# Designing a minibinder against a cytochrome c domain-containing protein

The target was a cytochrome c domain-containing protein from a Myxococcales bacterium.

Target sequence: MTSRSWWLAAVAASVAACSGDDGGTAADAGPPDARIVNGCPALEEPQAAPGDAIDGDTYVTFAMGFFSQHCIRCHSSTLAGADRNGAPAGYNWDVEATMRMHLAEIRNAVGVANFMPFSGPQPTCAERQRLVRWIDADAP

Starting binder sequence: SEEARRKELKMSIRILIEMLLNNDDVSEDKKEYLKSLDLESLTIEELREKEEEFMEEMKNIIKNR

Predicted structure:
Amino acid sequence: MTSRSWWLAAVAASVAACSGDDGGTAADAGPPDARIVNGCPALEEPQAAPGDAIDGDTYVTFAMGFFSQHCIRCHSSTLAGADRNGAPAGYNWDVEATMRMHLAEIRNAVGVANFMPFSGPQPTCAERQRLVRWIDADAP
Amino acid sequence: SEEARRKELKMSIRILIEMLLNNDDVSEDKKEYLKSLDLESLTIEELREKEEEFMEEMKNIIKNR
Repeated sequence: MTSRSWWLAAVAASVAACSGDDGGTAADAGPPDARIVNGCPALEEPQAAPGDAIDGDTYVTFAMGFFSQHCIRCHSSTLAGADRNGAPAGYNWDVEATMRMHLAEIRNAVGVANFMPFSGPQPTCAERQRLVRWIDADAP
Repeated sequence: SEEARRKELKMSIRILIEMLLNNDDVSEDKKEYLKSLDLESLTIEELREKEEEFMEEMKNIIKNR
């Protein structure tokens, strides 16, 4: 007994099907109908090589502030219960060691799927890319 | 690639499911559905639809607080 039919109730109102473009210009450079969430494109490709210092960013100089501004209002060890808005126990980005254990999930939620943060001020697309570059550079 | 895209979609959905499961506002029936969902059986289009659906559900939960 599966609920898979509800699955297909998603709105498929896009009539932009069949642009007739064999080169796949619009949405094909990455995902064609690119997951634009919070106005930002999905950063599926690496944004830096491990060890890069292109921005000169470190946890102390950049990432800590990013997490403080955008993440710890839900992802804080000082929050409990409903105040965490569903953030799993232990997903506390105010704790460096714990945050570093979840970099792939953070990268995905903030830079690929772009669904974080769910509320409050949003990072700009450039800020999302900068965080992803920091992660891809091995999070110095 | 389609393989990488599929992996990233599943990662997003698993995160969203965990968040929904951790929310008292989500009904027990919905939680059982989420636990039973087999992501390996879904097409990329179905995965994208689920990702969008669960993103919207979390947005609504947070917005209504």

All structures and binding effects were computed rather than measured, and could be mistaken.

## R5I/D29E

The bottom line on R5I/D29E was improved predicted binding, and this variant became the baseline. Binder position 5, in helix 1, only grazed target E44 as either arginine or isoleucine, and position 29, in helix 2, made no lasting contact in either form. Binder E8 gained a hydrogen bond to target N108, but the mutated residues' own contacts did not explain the improvement.

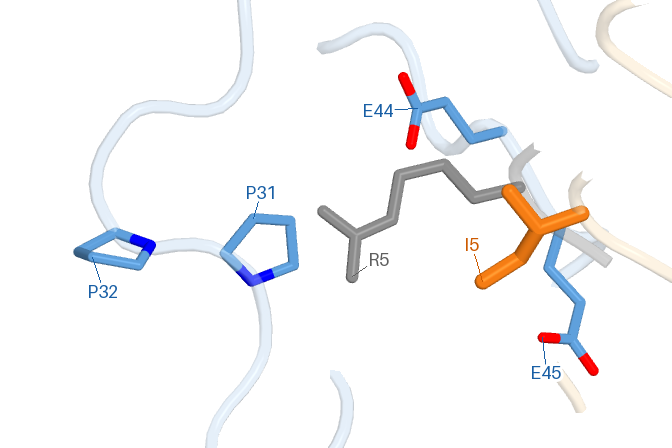
R5I near target E44 and E45, with the old side chain gray, the new one orange and target residues blue. Throughout, dashed lines are the polar contacts of just the one model drawn; the text follows the consensus of the predictions, so the two can differ.

## I15N/R48K/E52Q

Judged against the baseline, the I15N/R48K/E52Q variant's modelled hold was looser. In helix 1, I15 had rested against target E105 and F115, which asparagine only skimmed. In helix 3, K48 gained packing and a backbone hydrogen bond with target R35, while Q52 largely let go of that arginine. Losing a hydrophobic partner for the F115 ring was a plausible cause, though it was not isolated.

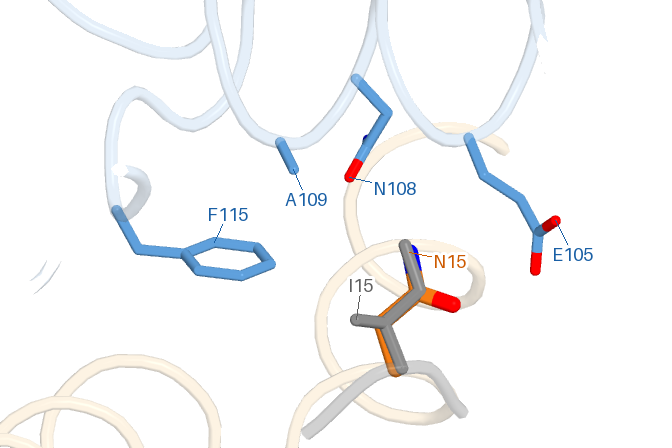
I15N beside target E105, N108 and F115.

## S12V/I15H

S12V/I15H made the binder bind far worse in the prediction, and it could not be placed reliably on the target. In the baseline, binder S12 had hydrogen-bonded to target N108, and I15 had covered target E105 and F115. Valine removed the hydroxyl and histidine put a polar ring in place of an aliphatic chain; either could have disturbed this face of helix 1.

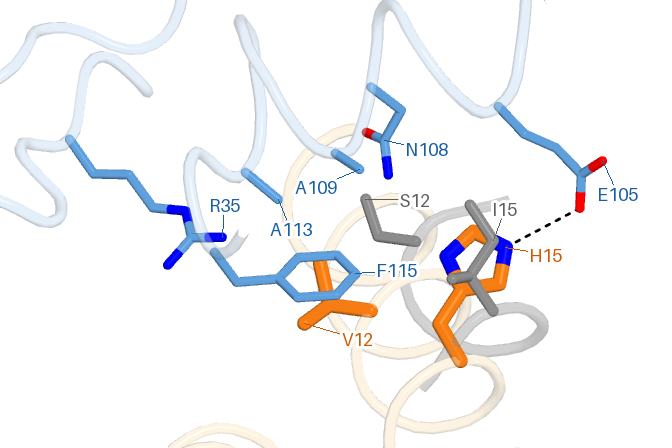
S12V and I15H with target E105, N108, A113 and F115.

## A4R/M55A

A4R/M55A rendered the binder much less potent at binding, as modelled. Binder position 4, previously free of stable contacts, formed a salt bridge to target E45. In helix 3, A55 kept target F115 but no longer reached V37 or A113. Binder S12 picked up F115, while I15 lost it and E8 lost a hydrogen bond to target N108 and its packing against V112. The new salt bridge may have come at the price of unsettling helix 1.

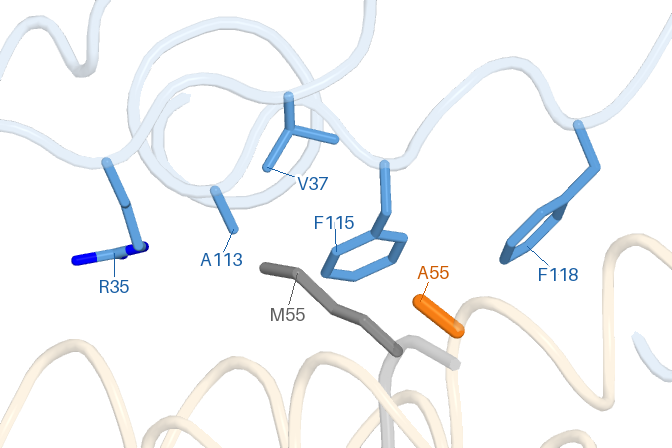
M55A among target V37, A113 and F115.

## E18Q/E51K

Predicted binding with E18Q/E51K worsened sharply, leaving no trustworthy model of the complex. Binder E18, in helix 1, had leaned on target P88, and E51, in helix 3, had formed a salt bridge with target R35. Glutamine preserved the shape at 18, whereas lysine reversed the charge facing R35. That made E51K the more obvious suspect, without clearing E18Q.

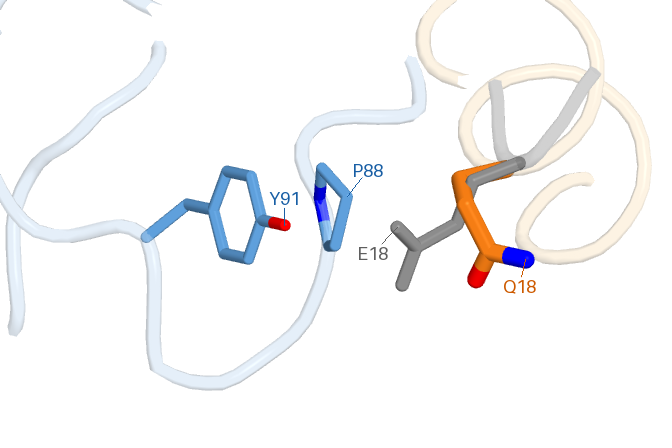
E18Q next to target P88 and Y91.

## E8D/L16A/K59I

The upshot of E8D/L16A/K59I was much poorer predicted binding, with no dependable binding mode. Binder E8 had hydrogen-bonded to target N108 and touched V112, L16 had spanned target F115 and F118, and K59 had lain against F118 from helix 3. Shortening the side chains at 8 and 16 probably withdrew polar and hydrophobic support together, though the share of each mutation was unknown.

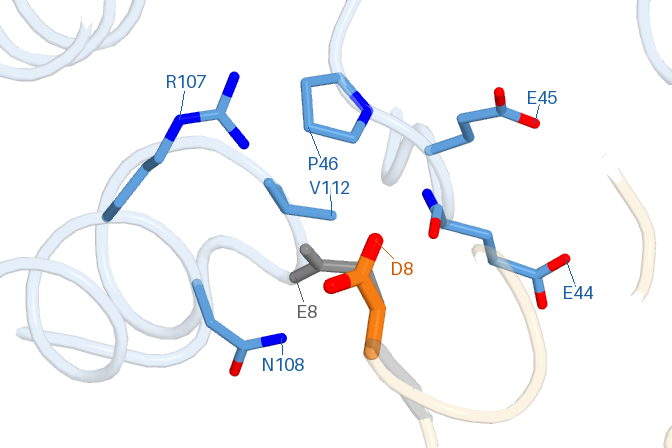
E8D near target E44, N108 and V112, with the variant laid onto the earlier design's pose.

## E8S/I15H/K59A

Compared with the baseline, the E8S/I15H/K59A variant's computed grip was weaker. Binder S8 kept a hydrogen bond to target N108 but gave up the backbone bond and the contact with V112. H15 retained target F115 and exchanged E105 for Y91, while A59 still met target F118. Smaller side chains at 8 and 59 and a more polar one at 15 may have buried less nonpolar surface.

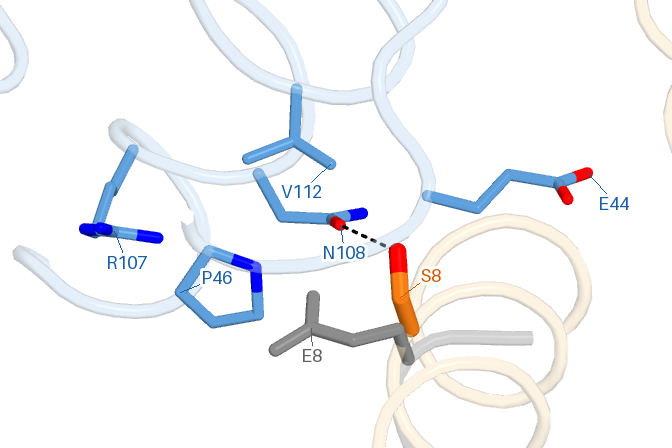
E8S beside target N108 and V112.

## S12G/M19H/K50Y

S12G/M19H/K50Y made the design a better predicted binder, and all three mutations were carried forward. In helix 1, H19 kept methionine's contacts with target G86, M116 and F118 and added A87 and P88, suggesting that a flat ring suited the space between these loops. G12 hydrogen-bonded to target N108 through its backbone, and position 50 in helix 3 had no persistent contact before or after. Binder I5 also gained packing against target E45, and K59 a hydrogen bond to target N38, so histidine could not take sole credit.

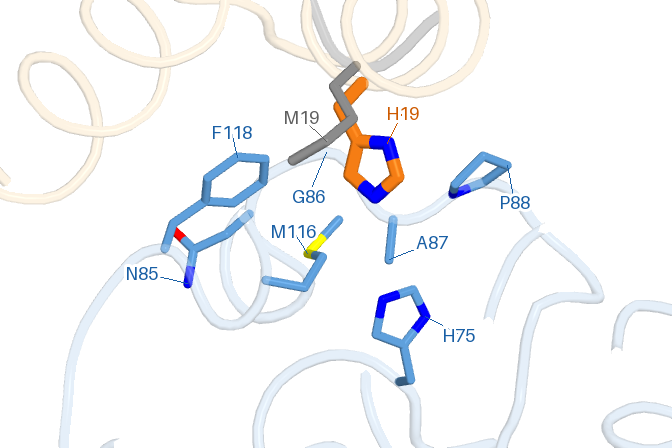
M19H among target G86, A87, P88, M116 and F118.

## A4R/G12N/E51I

A4R/G12N/E51I left the binder with far lower expected affinity. Binder A4 had sat against target P46, but arginine found no stable partner. N12 traded the backbone hydrogen bond to target N108 for contact with F115, and I51 gave up the salt bridge to target R35 while merely brushing A113 and F115. Binder S1 and I5 also lost their contacts at target E44 and E45, so both helices appeared to lose anchorage.

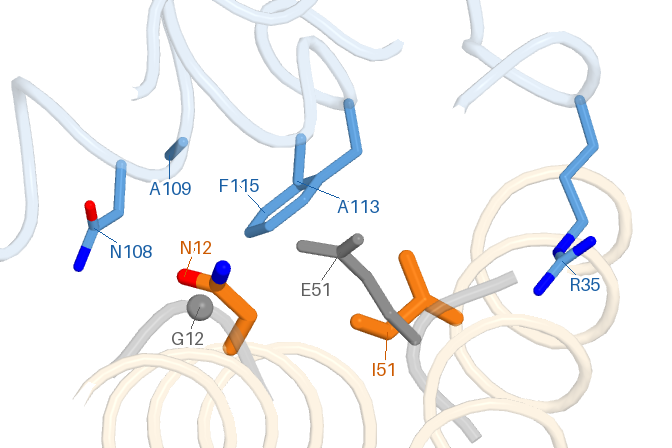
G12N and E51I with target R35, N108 and F115.

## E8N/G12N/K30E

Modelled binding with E8N/G12N/K30E worsened, and the binder shifted on the target. N8 kept target P46 and N108, lost V112 and hydrogen-bonded to the backbone of E44. N12 again swapped target N108 for F115. In helix 2, previously unengaged position 30 now packed and hydrogen-bonded with target W6, and Y33 met target W7. The added bulk at 12 may have displaced helix 1.

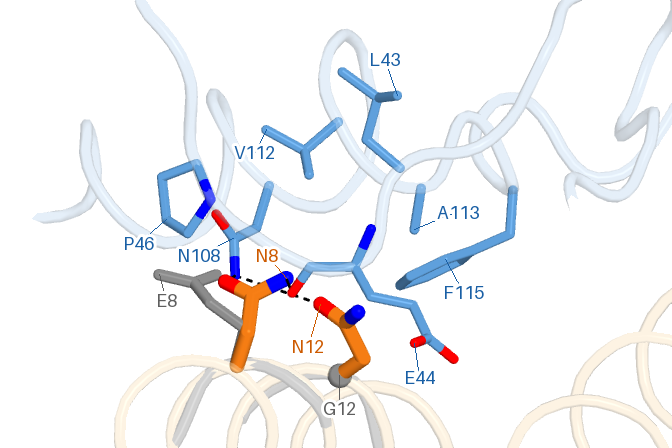
E8N and G12N near target E44, N108 and F115, with the old binder laid onto the new pose.

## S1A/A4V/E51R

The net result of S1A/A4V/E51R was poorer computed binding. At the binder's N-terminus, A1 lost the backbone hydrogen bond to target E45, while V4 preserved contact with P46. R51 reached target A113 and the backbone of L43, but put a positive charge beside R35, its former salt-bridge partner. Binder E8 also lost target V112, and K59 lost F118. Every replacement of E51 had accompanied a decline, which argued for an acid there.

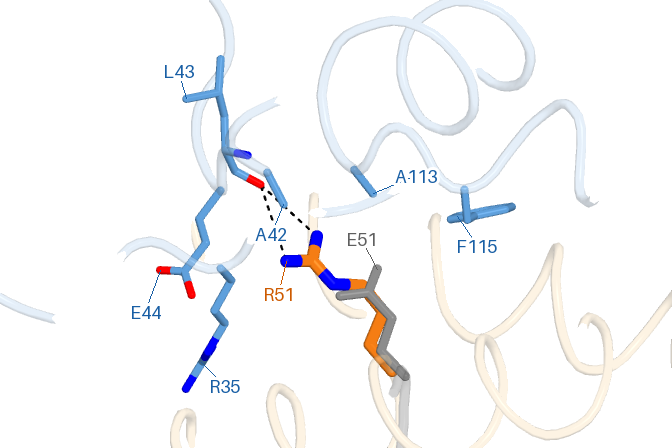
E51R beside target R35, L43 and A113.

## E8N/N23L/K30E

Set against the baseline, the E8N/N23L/K30E variant's predicted hold was firmer, and it became the new baseline. In the loop after helix 1, L23 settled against target N85 and G86, which asparagine had hardly reached. N8 hydrogen-bonded to the backbone of target E44 and kept V112 and its own backbone bond to N108. E30 only grazed target W7, and G12 lost its bond to N108.

E8N/K30E had also appeared in the weaker G12N variant, so the difference pointed to keeping glycine at 12, adding leucine at 23, or both.

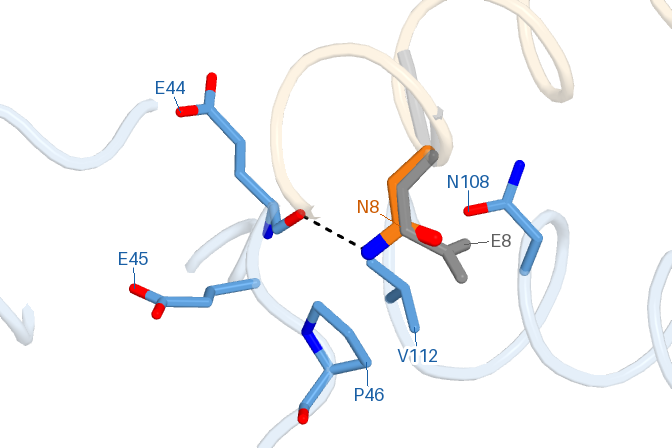
E8N near target E44, N108 and V112, with the old binder laid onto the new pose.

## I15L/E56Q

With I15L/E56Q, the binder was predicted to bind about the same, and the baseline stood. L15 kept target F115 and exchanged E105 for Y91, while position 56 in helix 3 stayed out of the interface. Histidine at 15 had met the same partners in a weaker variant, which suggested that an aliphatic side chain mattered more than its exact branching.

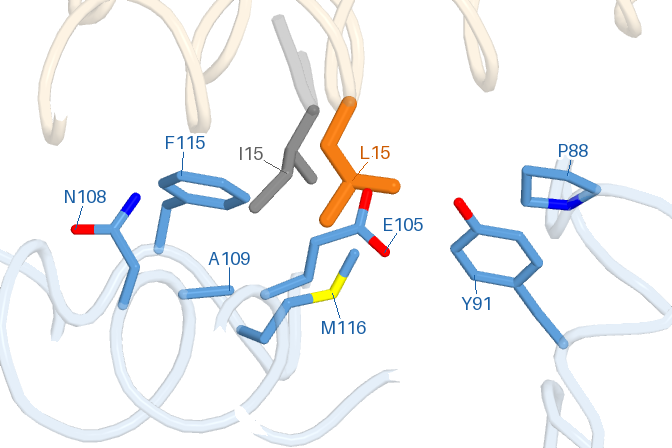
I15L among target Y91, E105 and F115.

## I5Y/M58V

I5Y/M58V rendered the binder less potent in predicted binding. Y5 kept target E44 but reached P32 instead of E45, and V58 in helix 3 still touched target F118. The other losses were polar: binder S1 and N22 lost hydrogen bonds to target E45 and G86, respectively, and R48 lost a salt bridge to target E44. Either the larger ring or the shorter valine might have altered how the helices sat.

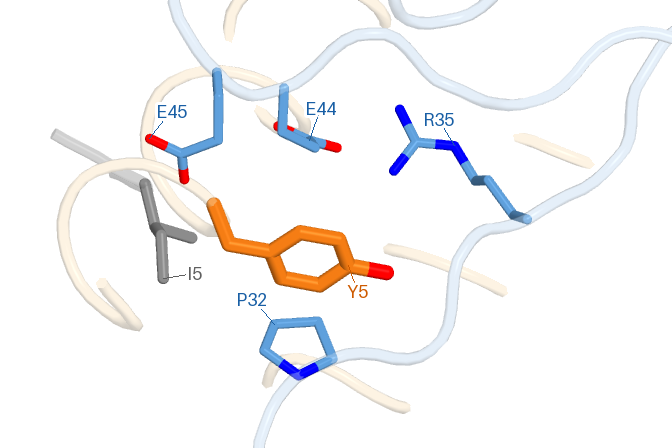
I5Y next to target P32, E44 and E45.

## E52N/E57L/M58R

Computed binding with E52N/E57L/M58R, all in helix 3, worsened greatly. N52 lost a marginal contact with target R35, and L57 moved from target W6 to W7. R58 stayed against target F118 and hydrogen-bonded to the backbone of N85, but binder S1, H19 and K59 lost links to target E45, A87 and N38, respectively. Burying a charge in the nonpolar cluster around F118 may have cost more than the new bond returned.

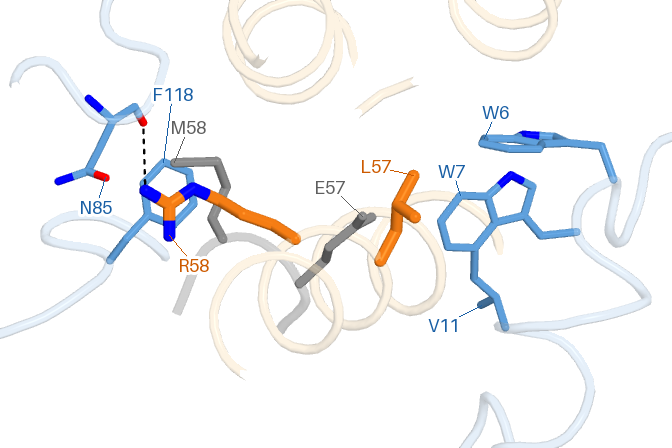
M58R and E57L with target W6, W7, N85 and F118.

## L16Y/E18L/E56K

Basically, L16Y/E18L/E56K pushed predicted binding downward. Y16 retained target F115 and F118, and position 56 remained unengaged. Binder E18 had rested on target P88 and hydrogen-bonded to Y91, whereas leucine made only glancing contacts there. Binder H19 also lost target A87, and M55 lost F115. The missing hydrogen bond or crowding by tyrosine could have been responsible.

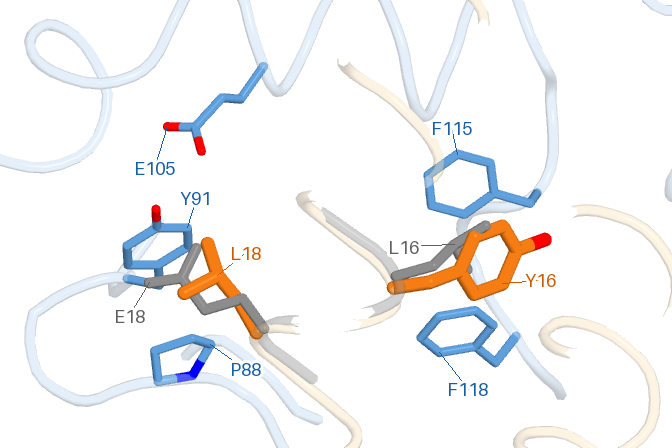
E18L and L16Y with target P88, Y91, F115 and F118.

## Y33F/M55A

The verdict on Y33F/M55A was essentially unaffected predicted binding, so the baseline was kept. Position 33 in helix 2 made no lasting contact with either ring. A55 lost target V37 but kept F115, which binder E51 now also touched. Methionine thus seemed dispensable here, casting suspicion on A4R in the earlier A4R/M55A variant, although the baseline had since changed.

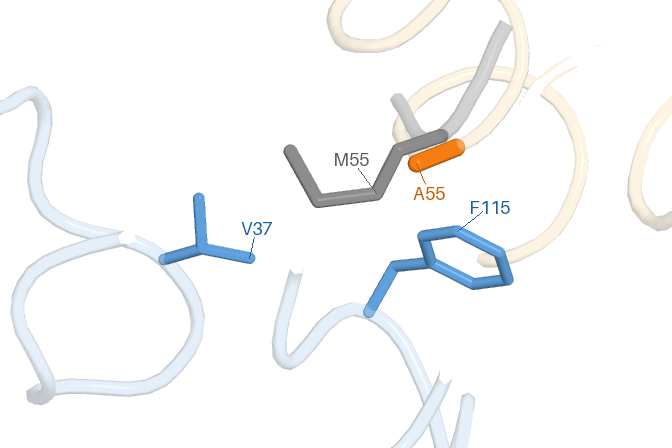
M55A beside target V37 and F115.

## E18R/L23Q/N60S

Relative to the baseline, the E18R/L23Q/N60S variant's modelled hold was far looser. Binder E18 had sat near the like charge of target E105, and arginine turned this into a salt bridge, but abandoned P88 and Y91. Q23 replaced leucine's packing with a hydrogen bond to the backbone of target N85, and position 60 in helix 3 stayed clear of the target. Binder H19 lost target A87, and R48 its bridge to target E44. A close fit along the target's N85–P88 loop seemed to matter more than the new charge pair.

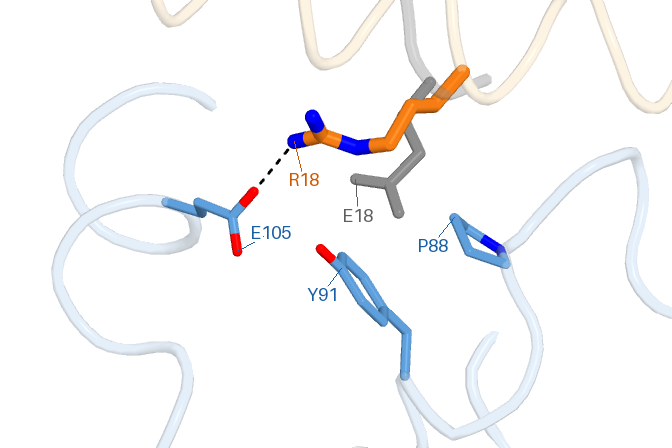
E18R among target P88, Y91 and E105.

## R5I/E8N/S12G/M19H/N23L/D29E/K30E/K50Y

The best design combined R5I/D29E, S12G/M19H/K50Y and E8N/N23L/K30E. It was predicted to bind far better than the starting binder, with a confidently modelled interface.

Final binder sequence: SEEAIRKNLKMGIRILIEHLLNLDDVSEEEKEYLKSLDLESLTIEELREYEEEFMEEMKNIIKNR

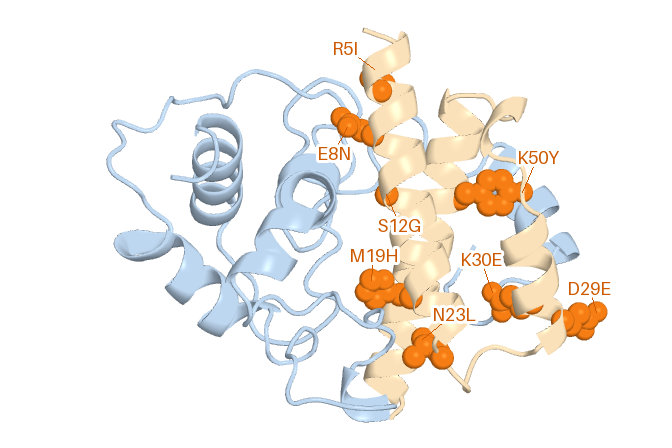
The final complex, with the target pale blue, the binder pale orange and side chains that differ from the start as orange spheres.

## What the predictions favored

The predictions favored a nonpolar cover over target F115 and F118, supplied by isoleucine or leucine at binder position 15, along with L16, M58 and I62; position 55 tolerated alanine in the final background. Beside this cluster, binder E18, H19, N22, L23 and R65 fitted the target loop from A82 to Y91, with a ring at 19 and an aliphatic chain at 23 each arriving in an improved variant.

At the start of helix 1, the favored set was S1, a small A4, I5 and a hydrogen-bonding N8 against target E44–P46, followed by glycine at 12 near target N108. Helix 3 supplied complementary charges, E51 for target R35 and R48 for target E44, while its Y50, E53 and E57 lay against target W6 in the final model.

The predictions disfavored arginine at 4 or 58, valine or asparagine at 12, polar residues at 15, and the replacements tried for L16, E18 and E51. Because mutations always came in groups, these preferences were inferences. A new salt bridge or hydrogen bond was no guarantee of better predicted binding when existing packing was lost with it.